Designing a helical minibinder against methylmalonyl-CoA epimerase

A binder at this site has to cover a surface made largely of strands, where greasy side chains, exposed backbone and charged groups lie close together. Burying the first is favorable, but burying the others costs water contacts that the binder must replace. The target is methylmalonyl-CoA epimerase from Gemmatimonadaceae, possibly a single domain of it, and the binder is a 79-residue miniprotein that meets it with two helices. All structures and binding outcomes here are computed, not measured.

Target sequence: MTEPVRRGTRIAHIGVAVRAIDELLPFMRDVLDMPEVPLGNSDGATIVGLASGDSLVELLEAQAEDTPIGKYVAKRGPGIHHVCFAVDDLDGMLQKCRDAGLRLIDETPRIGAEGKRIAFLHPSATGGVLVELSEY

Starting binder sequence: SKISEEERKELERLLAIVKKKMDIENKKQDGAKAVIQELYNKGASKEAIDAAKEVLQYLQRVYYDLLLIKTEIRRRLAQ

Predicted starting complex, target first:
Amino acid sequence: MTEPVRRGTRIAHIGVAVRAIDELLPFMRDVLDMPEVPLGNSDGATIVGLASGDSLVELLEAQAEDTPIGKYVAKRGPGIHHVCFAVDDLDGMLQKCRDAGLRLIDETPRIGAEGKRIAFLHPSATGGVLVELSEY
Amino acid sequence: SKISEEERKELERLLAIVKKKMDIENKKQDGAKAVIQELYNKGASKEAIDAAKEVLQYLQRVYYDLLLIKTEIRRRLAQ
Repeated sequence: MTEPVRRGTRIAHIGVAVRAIDELLPFMRDVLDMPEVPLGNSDGATIVGLASGDSLVELLEAQAEDTPIGKYVAKRGPGIHHVCFAVDDLDGMLQKCRDAGLRLIDETPRIGAEGKRIAFLHPSATGGVLVELSEY
Repeated sequence: SKISEEERKELERLLAIVKKKMDIENKKQDGAKAVIQELYNKGASKEAIDAAKEVLQYLQRVYYDLLLIKTEIRRRLAQ
């Protein structure tokens, strides 16, 4: 049963591509005092989350060069890879995106690292910024 | 601190073991995500989906613990 919860659109996480998690994890965990949130792996990347209030910074280390994060780092070096927004109604929001002519990478939701349904928009739709949408 | 040749060999052996364990845990995580996906596709209850998410969270903790071990071994080998 789905409960009607109206929390609005919020930043769920920022995905940060790194060459190795070791290069940034001590700064965020030990200097910035951000608690770790283990997230395992997704799309060929090892993921460690760092809590920032109700949002996360996700450190993404490629498991191989021929993965999305591996290609990103090889071409651009480390950096902010994507932003994820949590939305109240993922299916409805995806339909709004289609109606607005925004191209999707994921036409139907799939399960992301947090075990939530997610979908990526194609960066051509959003000015070259990779945007992920997730359910709450 | 610097490590001996004997210590290096032992660390390399342990690293190989940890990497194999991490590969196994990756496959378990993939399976757990597939279960969650199937529950959504079937319209399963929130309770069933939440229980499946808890399994994924447990596996993610196990994987993270292995990642920490791997990281420390690599740090020692780089000395």

Each candidate adds mutations to the current lead, which at first is the starting binder. Mutations and the residues they replace always belong to the binder, and target residues are marked as such.

The first candidate, R61Q/L67N, alters helix 2, where Arg61 rests on target Pro38 and Leu67 on target Thr46. The predicted consequence for complex formation is a large loss. No reliable pose emerges. A polar asparagine may be a poor substitute for leucine's hydrocarbon surface, though either mutation could be responsible.

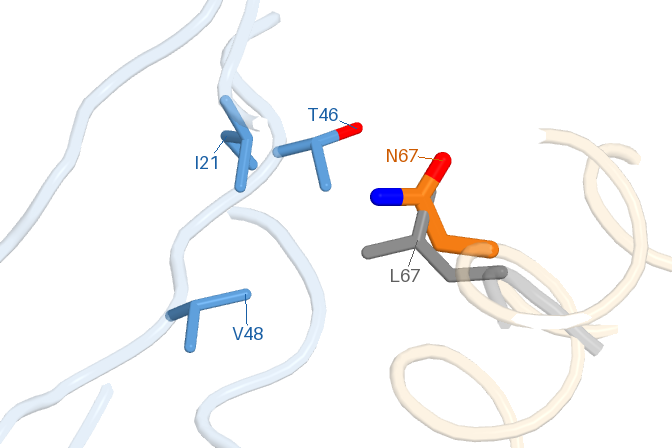
L67N, superposed on the lead's pose near target Ile21, Thr46 and Val48, with the old side chain gray, the new one orange and target residues blue. Here and below, any dashes link polar atoms that lie close in one sampled model; the text counts only contacts that most of the models share.

N26T/Y40M changes helix 1. Asn26 hydrogen-bonds to target Asn41, while Tyr40 lies against target Ile111, Arg117 and Glu135, hydrogen-bonding to the last. When it comes to this pair, predicted binding stays about where it was, and the lead is unchanged. Thr26 still touches target Asn41, and Met40 covers target Ile111 and Arg117. Both hydrogen bonds go, suggesting that neither is essential.

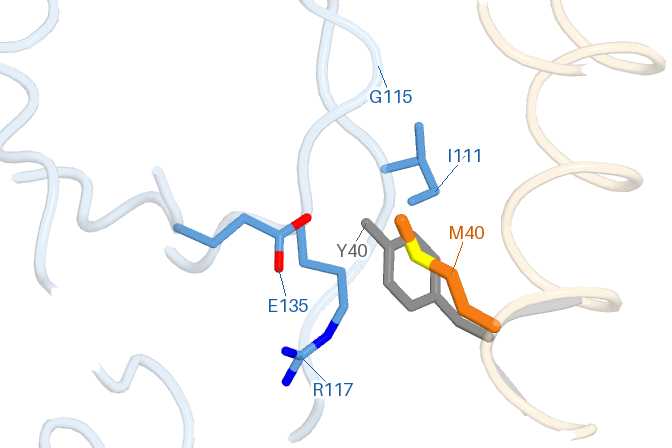
Y40M beside target Ile111, Arg117 and Glu135.

In K33R/K46F, helix 1's Lys33 bonds to the backbone of target Asn41 and leans on target Ile111, whereas helix 2's Lys46 only grazes target Met1. Modelled binding by the variant trails that of the current lead. Arg33 keeps the lysine's contacts, Phe46 finds no steady partner, and binder Tyr64 loses target Val48. These modest shifts do not clearly explain the decline.

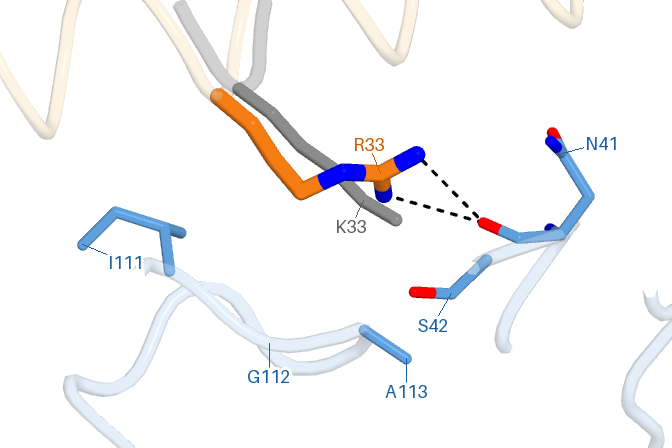
K33R near target Asn41, Ser42 and Ile111.

K33F/Y64K replaces the same lysine along with helix 2's Tyr64, which covers target Glu36, Pro38 and Val48 and hydrogen-bonds to the glutamate. The computed effect is a large loss, with no dependable placement of the binder. Phenylalanine cannot donate the lysine's hydrogen bond, and lysine lacks the tyrosine's broad face, so both are plausible causes.

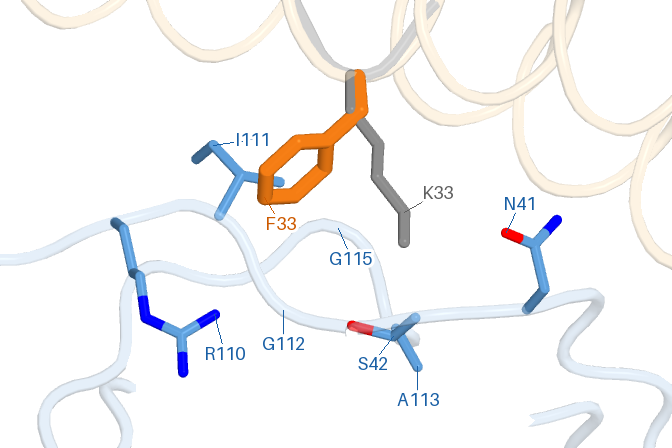
K33F, superposed on the lead's pose near target Asn41, Ser42 and Ile111.

I36T/R61K/R74H involves helix 1's Ile36, which sits on target Ile111, Arg61 on target Pro38, and helix 2's Arg74, which skims target Glu61. Here predicted binding gets much worse, and the complex has no well-defined arrangement. Threonine may weaken the nonpolar contact between the isoleucines, but its effect cannot be separated from the other two.

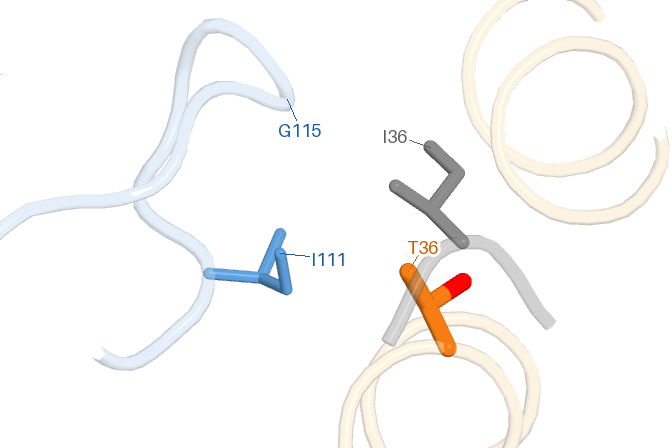
I36T near target Ile111 and Gly115.

I36Y/K46I again changes the isoleucine on target Ile111, together with the lysine that grazes target Met1. The variant's expected binding falls far behind the current lead's. With no trustworthy pose to inspect, one can only infer that tyrosine may be too bulky or that position 46 prefers a polar residue.

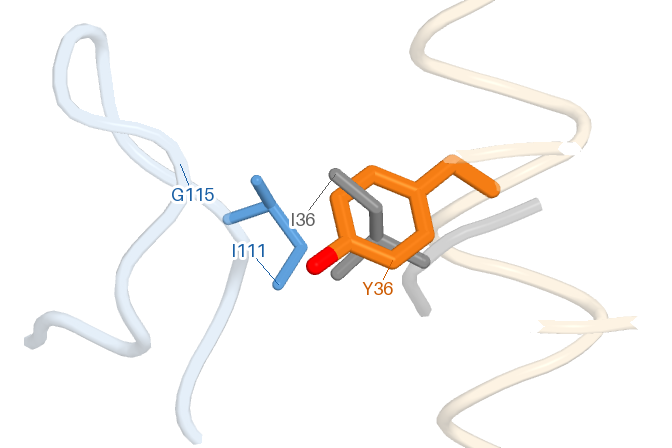
I36Y near target Ile111 and Gly115.

Q29H/Y40K replaces helix 1's Gln29, which rests on target Gly40 and bonds to the side chain and backbone of target Asn41, and the tyrosine on target Ile111, Arg117 and Glu135. The predicted result is a large loss, without a convincing bound structure. Lysine would bring positive charge near the target arginine and may cover the isoleucine poorly, while histidine may not reproduce the glutamine's bonds.

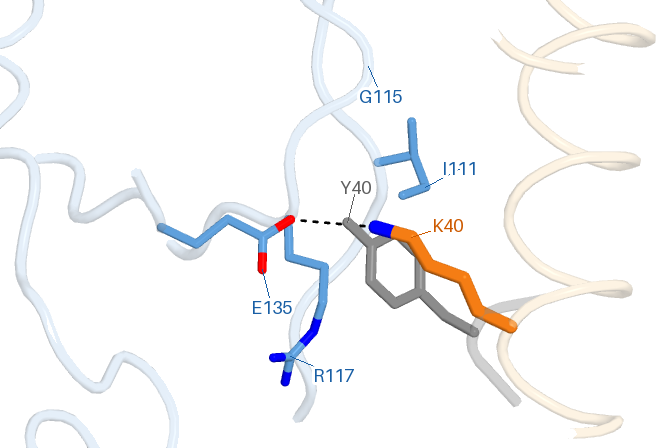
Y40K among target Ile111, Arg117 and Glu135.

Y40F/T71V removes two hydroxyls: that of Tyr40, bonded to target Glu135, and that of helix 2's Thr71, which sits against target Asp22. With this pair, predicted binding gets better, and the candidate becomes the current lead. Phe40 stays on target Ile111 and Arg117, Val71 stays on target Asp22, and binder Gln37 gains a hydrogen bond to the backbone of target Ile111. Similar shapes with less polarity may be cheaper to bury, although the credit cannot be divided.

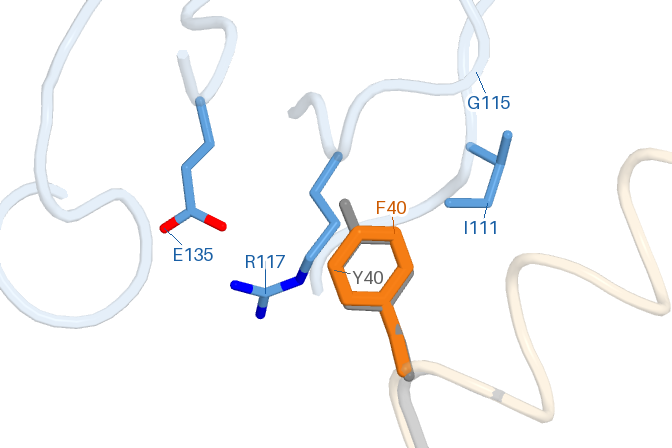
Y40F beside target Ile111, Arg117 and Glu135.

N26S/K53R changes the asparagine bonded to target Asn41 and helix 2's Lys53, which scarcely reaches target Gly115. Modelled binding surpasses that of the current lead, so both mutations are carried forward. Ser26 keeps a hydrogen bond to target Asn41, which binder Tyr63 now also touches. Arg53 bonds to the backbone of target Gly115 and forms a salt bridge with target Glu135. Its long, branched end probably suits these neighboring acceptors, though the serine may also contribute.

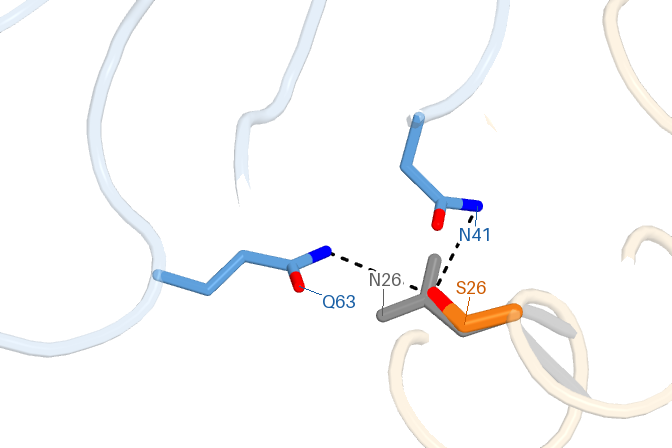
N26S near target Asn41 and Gln63.

F40K/Q60N replaces the phenylalanine on target Ile111 and Arg117, and helix 2's Gln60, which lies over target Leu39 and Gly40 and bonds to the backbones of target Leu39 and Ala113. The consequence for predicted binding is a large loss. Lys40 pairs with target Glu135 but leaves target Ile111. The shorter Asn60 touches target Pro38 and Leu39 without either backbone bond, and binder Gln29 and Tyr63 lose contacts with target Asn41. A new salt bridge apparently cannot repay all this.

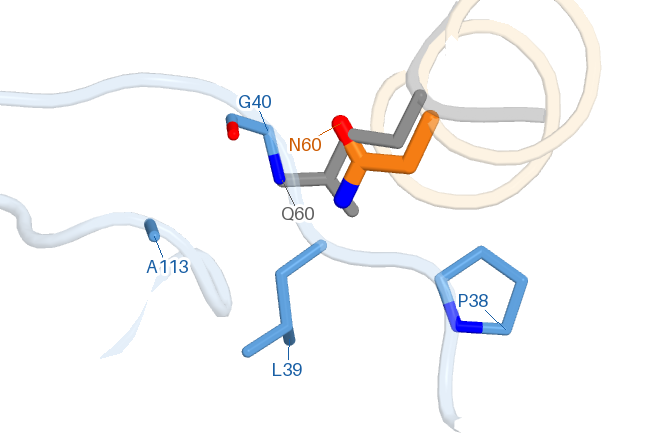
Q60N among target Pro38, Leu39, Gly40 and Ala113.

K33D/V71R alters the lysine that spans target Asn41 and Ile111, and the valine against target Asp22. For these mutations, computed binding gets much worse and no credible pose remains. Aspartate is short and cannot donate a hydrogen bond to a backbone carbonyl. Arginine might seem a natural partner for the target aspartate, but any benefit is not evident in this combination.

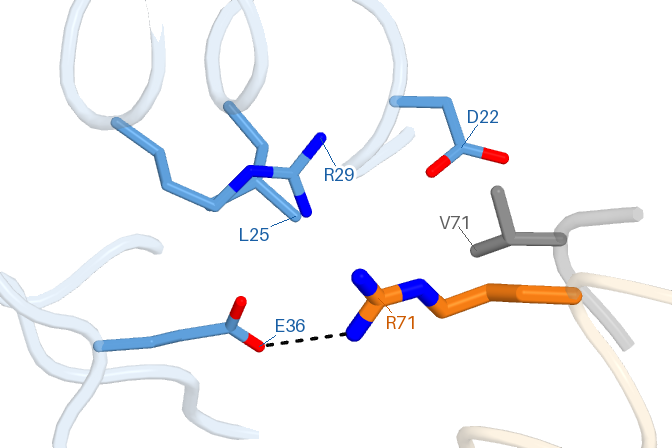
V71R near target Asp22, Leu25, Arg29 and Glu36.

M22L/L68F concerns helix 1's Met22, which has no steady target contact, and helix 2's Leu68, which brushes target Arg29. Predicted binding lags far behind the current lead's. Neither new residue engages the target, and a salt bridge between binder Arg74 and target Asp22 disappears. The contacts hardly explain so large a drop; altered packing within the binder is one possibility.

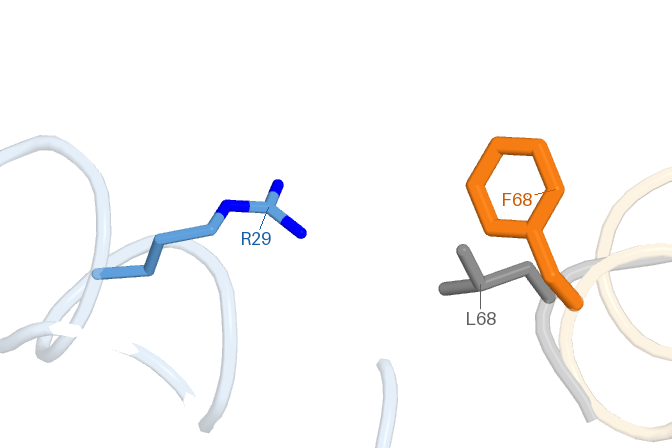
L68F near target Arg29.

F40W/R53K/R74F changes the ring on target Ile111 and Arg117, the arginine bonded to target Gly115 and Glu135, and Arg74, which in this lead forms salt bridges with target Asp22 and Glu61. The modelled effect is a large loss, leaving the binder's position unresolved. Tryptophan may crowd its site, and lysine returns position 53 to a residue that hardly reached the target. No single mutation can be blamed.

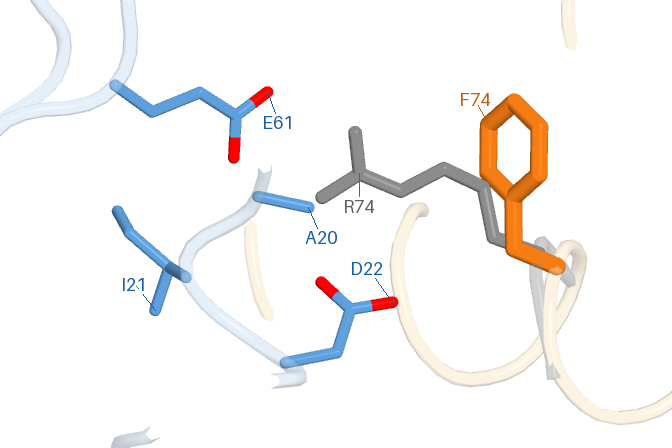
R74F, superposed on the lead's pose near target Ile21, Asp22 and Glu61.

I36V/Y64D/L68Q replaces the isoleucine on target Ile111, the tyrosine over target Glu36, Pro38 and Val48, and the leucine near target Arg29. As for this trio, expected binding gets much worse. Val36 keeps its contact and Gln68 hydrogen-bonds to target Glu36. Asp64, however, packs only on target Pro38 and puts negative charge beside that glutamate. Repulsion and lost nonpolar coverage are the likely costs.

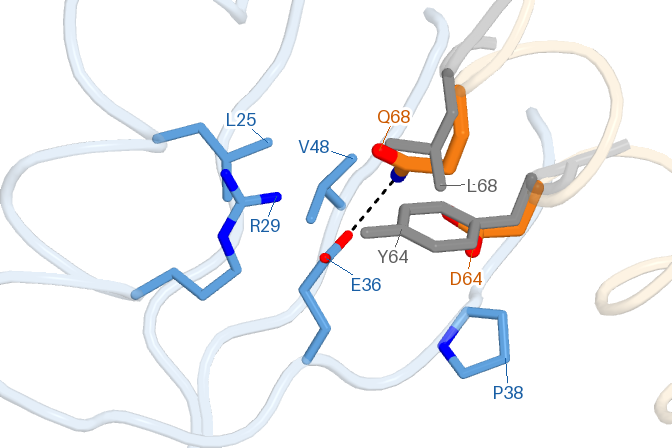
Y64D and L68Q near target Arg29, Glu36, Pro38 and Val48.

Q29N/R61Y/R74Y changes the glutamine on target Gly40 and Asn41, Arg61, now only just touching target Pro38, and the arginine paired with target Asp22 and Glu61. Predicted binding exceeds that of the current lead, and this candidate takes its place. Tyr61 settles on target Pro38, Asn29 nearly withdraws, and Tyr74 has no steady contact. Binder Tyr63 leaves target Asn41, but binder Asp30 and the backbone of Ser26 now bond to it, and binder Lys33 bonds to target Ser42. Aromatic packing on proline and the rearranged hydrogen bonds may both help.

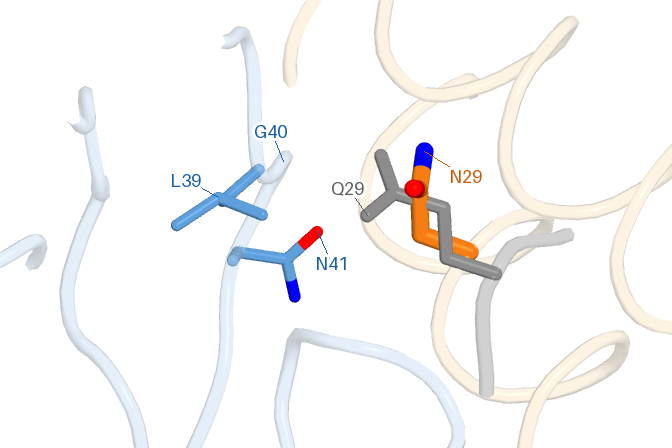
Q29N near target Leu39, Gly40 and Asn41.

Y61I/L68H replaces the tyrosine on target Pro38 and Leu68, which now makes no steady target contact. The predicted consequence is a large loss, with no reliable pose. Isoleucine lacks a flat face to lay against proline. However, every candidate that alters Leu68 has also fared badly, so the histidine may matter too.

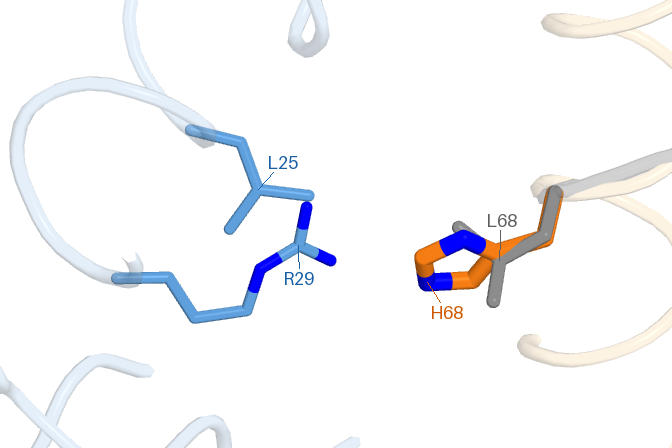
L68H, superposed on the lead's pose near target Leu25 and Arg29.

In S26D/Q60Y, Ser26 bonds to target Asn41 and Gln63, while Gln60 covers target Pro38 through Gly40 and bonds to the backbones of target Leu39 and Ala113. Here modelled binding gets much worse. Asp26 keeps the bond to target Gln63 but only packs on target Asn41. Tyr60 adds packing on target Ala113 but drops the bond to target Leu39. Binder Asn29 and Tyr64 gain hydrogen bonds, yet binder Asp30 and Lys33 lose theirs to target Asn41 and Ser42, and binder Leu67 leaves target Ile21. The mutations seem to disturb a closely fitted network.

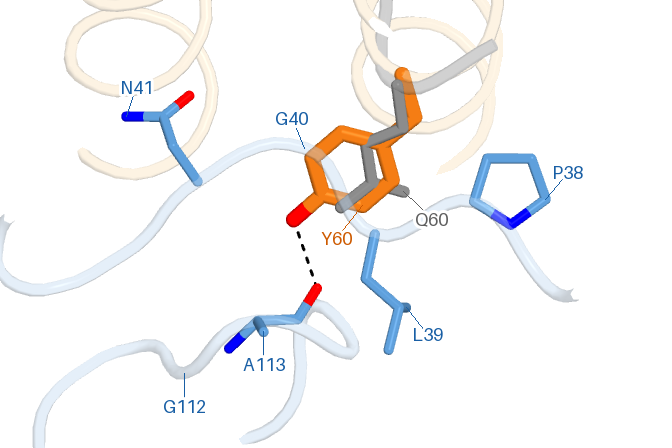
Q60Y among target Pro38, Leu39, Gly40 and Ala113.

I69K/Y74R changes two helix 2 residues with no steady target contact. Predicted binding resembles that of the current lead, which stays in place. Lys69 finds no partner, Arg74 restores the salt bridges to target Asp22 and Glu61, and binder Tyr64 regains its bond to target Glu36. These charge pairs seem to add little, perhaps because water competes for them, unless Lys69 masks a benefit.

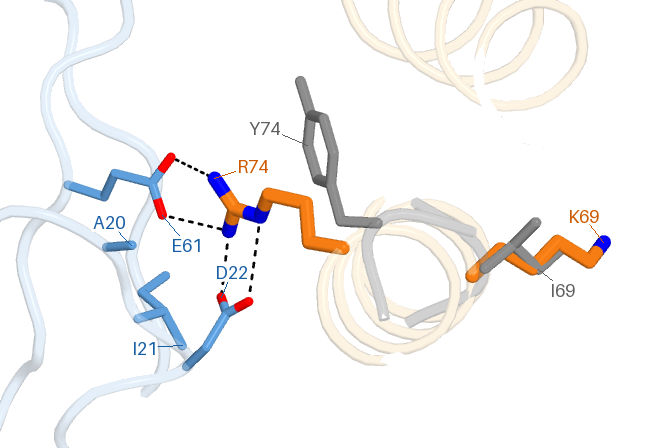
Y74R and I69K, with target Ile21, Asp22 and Glu61.

The best design overall carries N26S/Q29N/Y40F/K53R/R61Y/T71V/R74Y. It is predicted to bind far better than the starting binder, with a confidently modelled interface.

Final binder sequence: SKISEEERKELERLLAIVKKKMDIESKKNDGAKAVIQELFNKGASKEAIDAAREVLQYLQYVYYDLLLIKVEIYRRLAQ

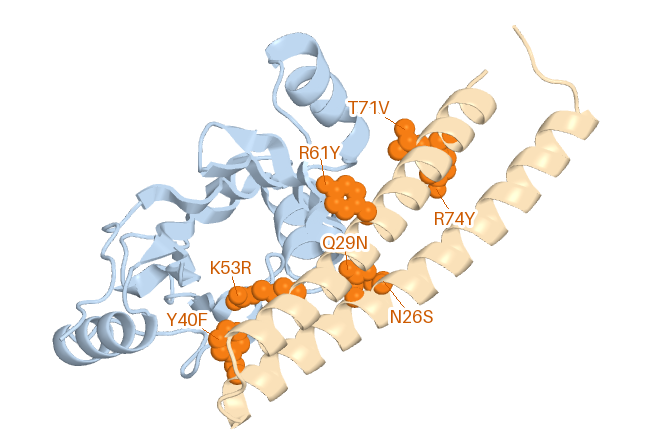
The final complex, with the target pale blue, the binder pale orange and side chains that differ from the start shown as orange spheres.

The predictions favor a binder that covers the target's nonpolar patches with well-sized side chains. Target Ile111 is met by binder Ile36, Lys33, Gln37 and Phe40, with methionine also tolerated at 40. Target Pro38 suits aromatic rings at binder positions 61 and 64. Binder Tyr63 packs on target Gly40 and Thr46 and hydrogen-bonds to target Thr46 and Gln63, while binder Leu67 covers target Ile21 and Thr46, and a compact Val71 rests on target Asp22.

The favored polar residues reach specific partners. Binder Ser26, Asp30 and Lys33 bond to target Asn41, Gln60 spans the backbones of target Leu39 and Ala113, and Arg53 joins target Gly115 and Glu135. Salt bridges from binder position 74 appear optional.

Because mutations always come in groups, the warnings are provisional. On the binder, the predictions argue against lysine or tryptophan at 40, charge at 64, shortening or enlarging Gln60, and replacing Lys33, Ile36 or Leu68, even though that leucine hardly meets the target.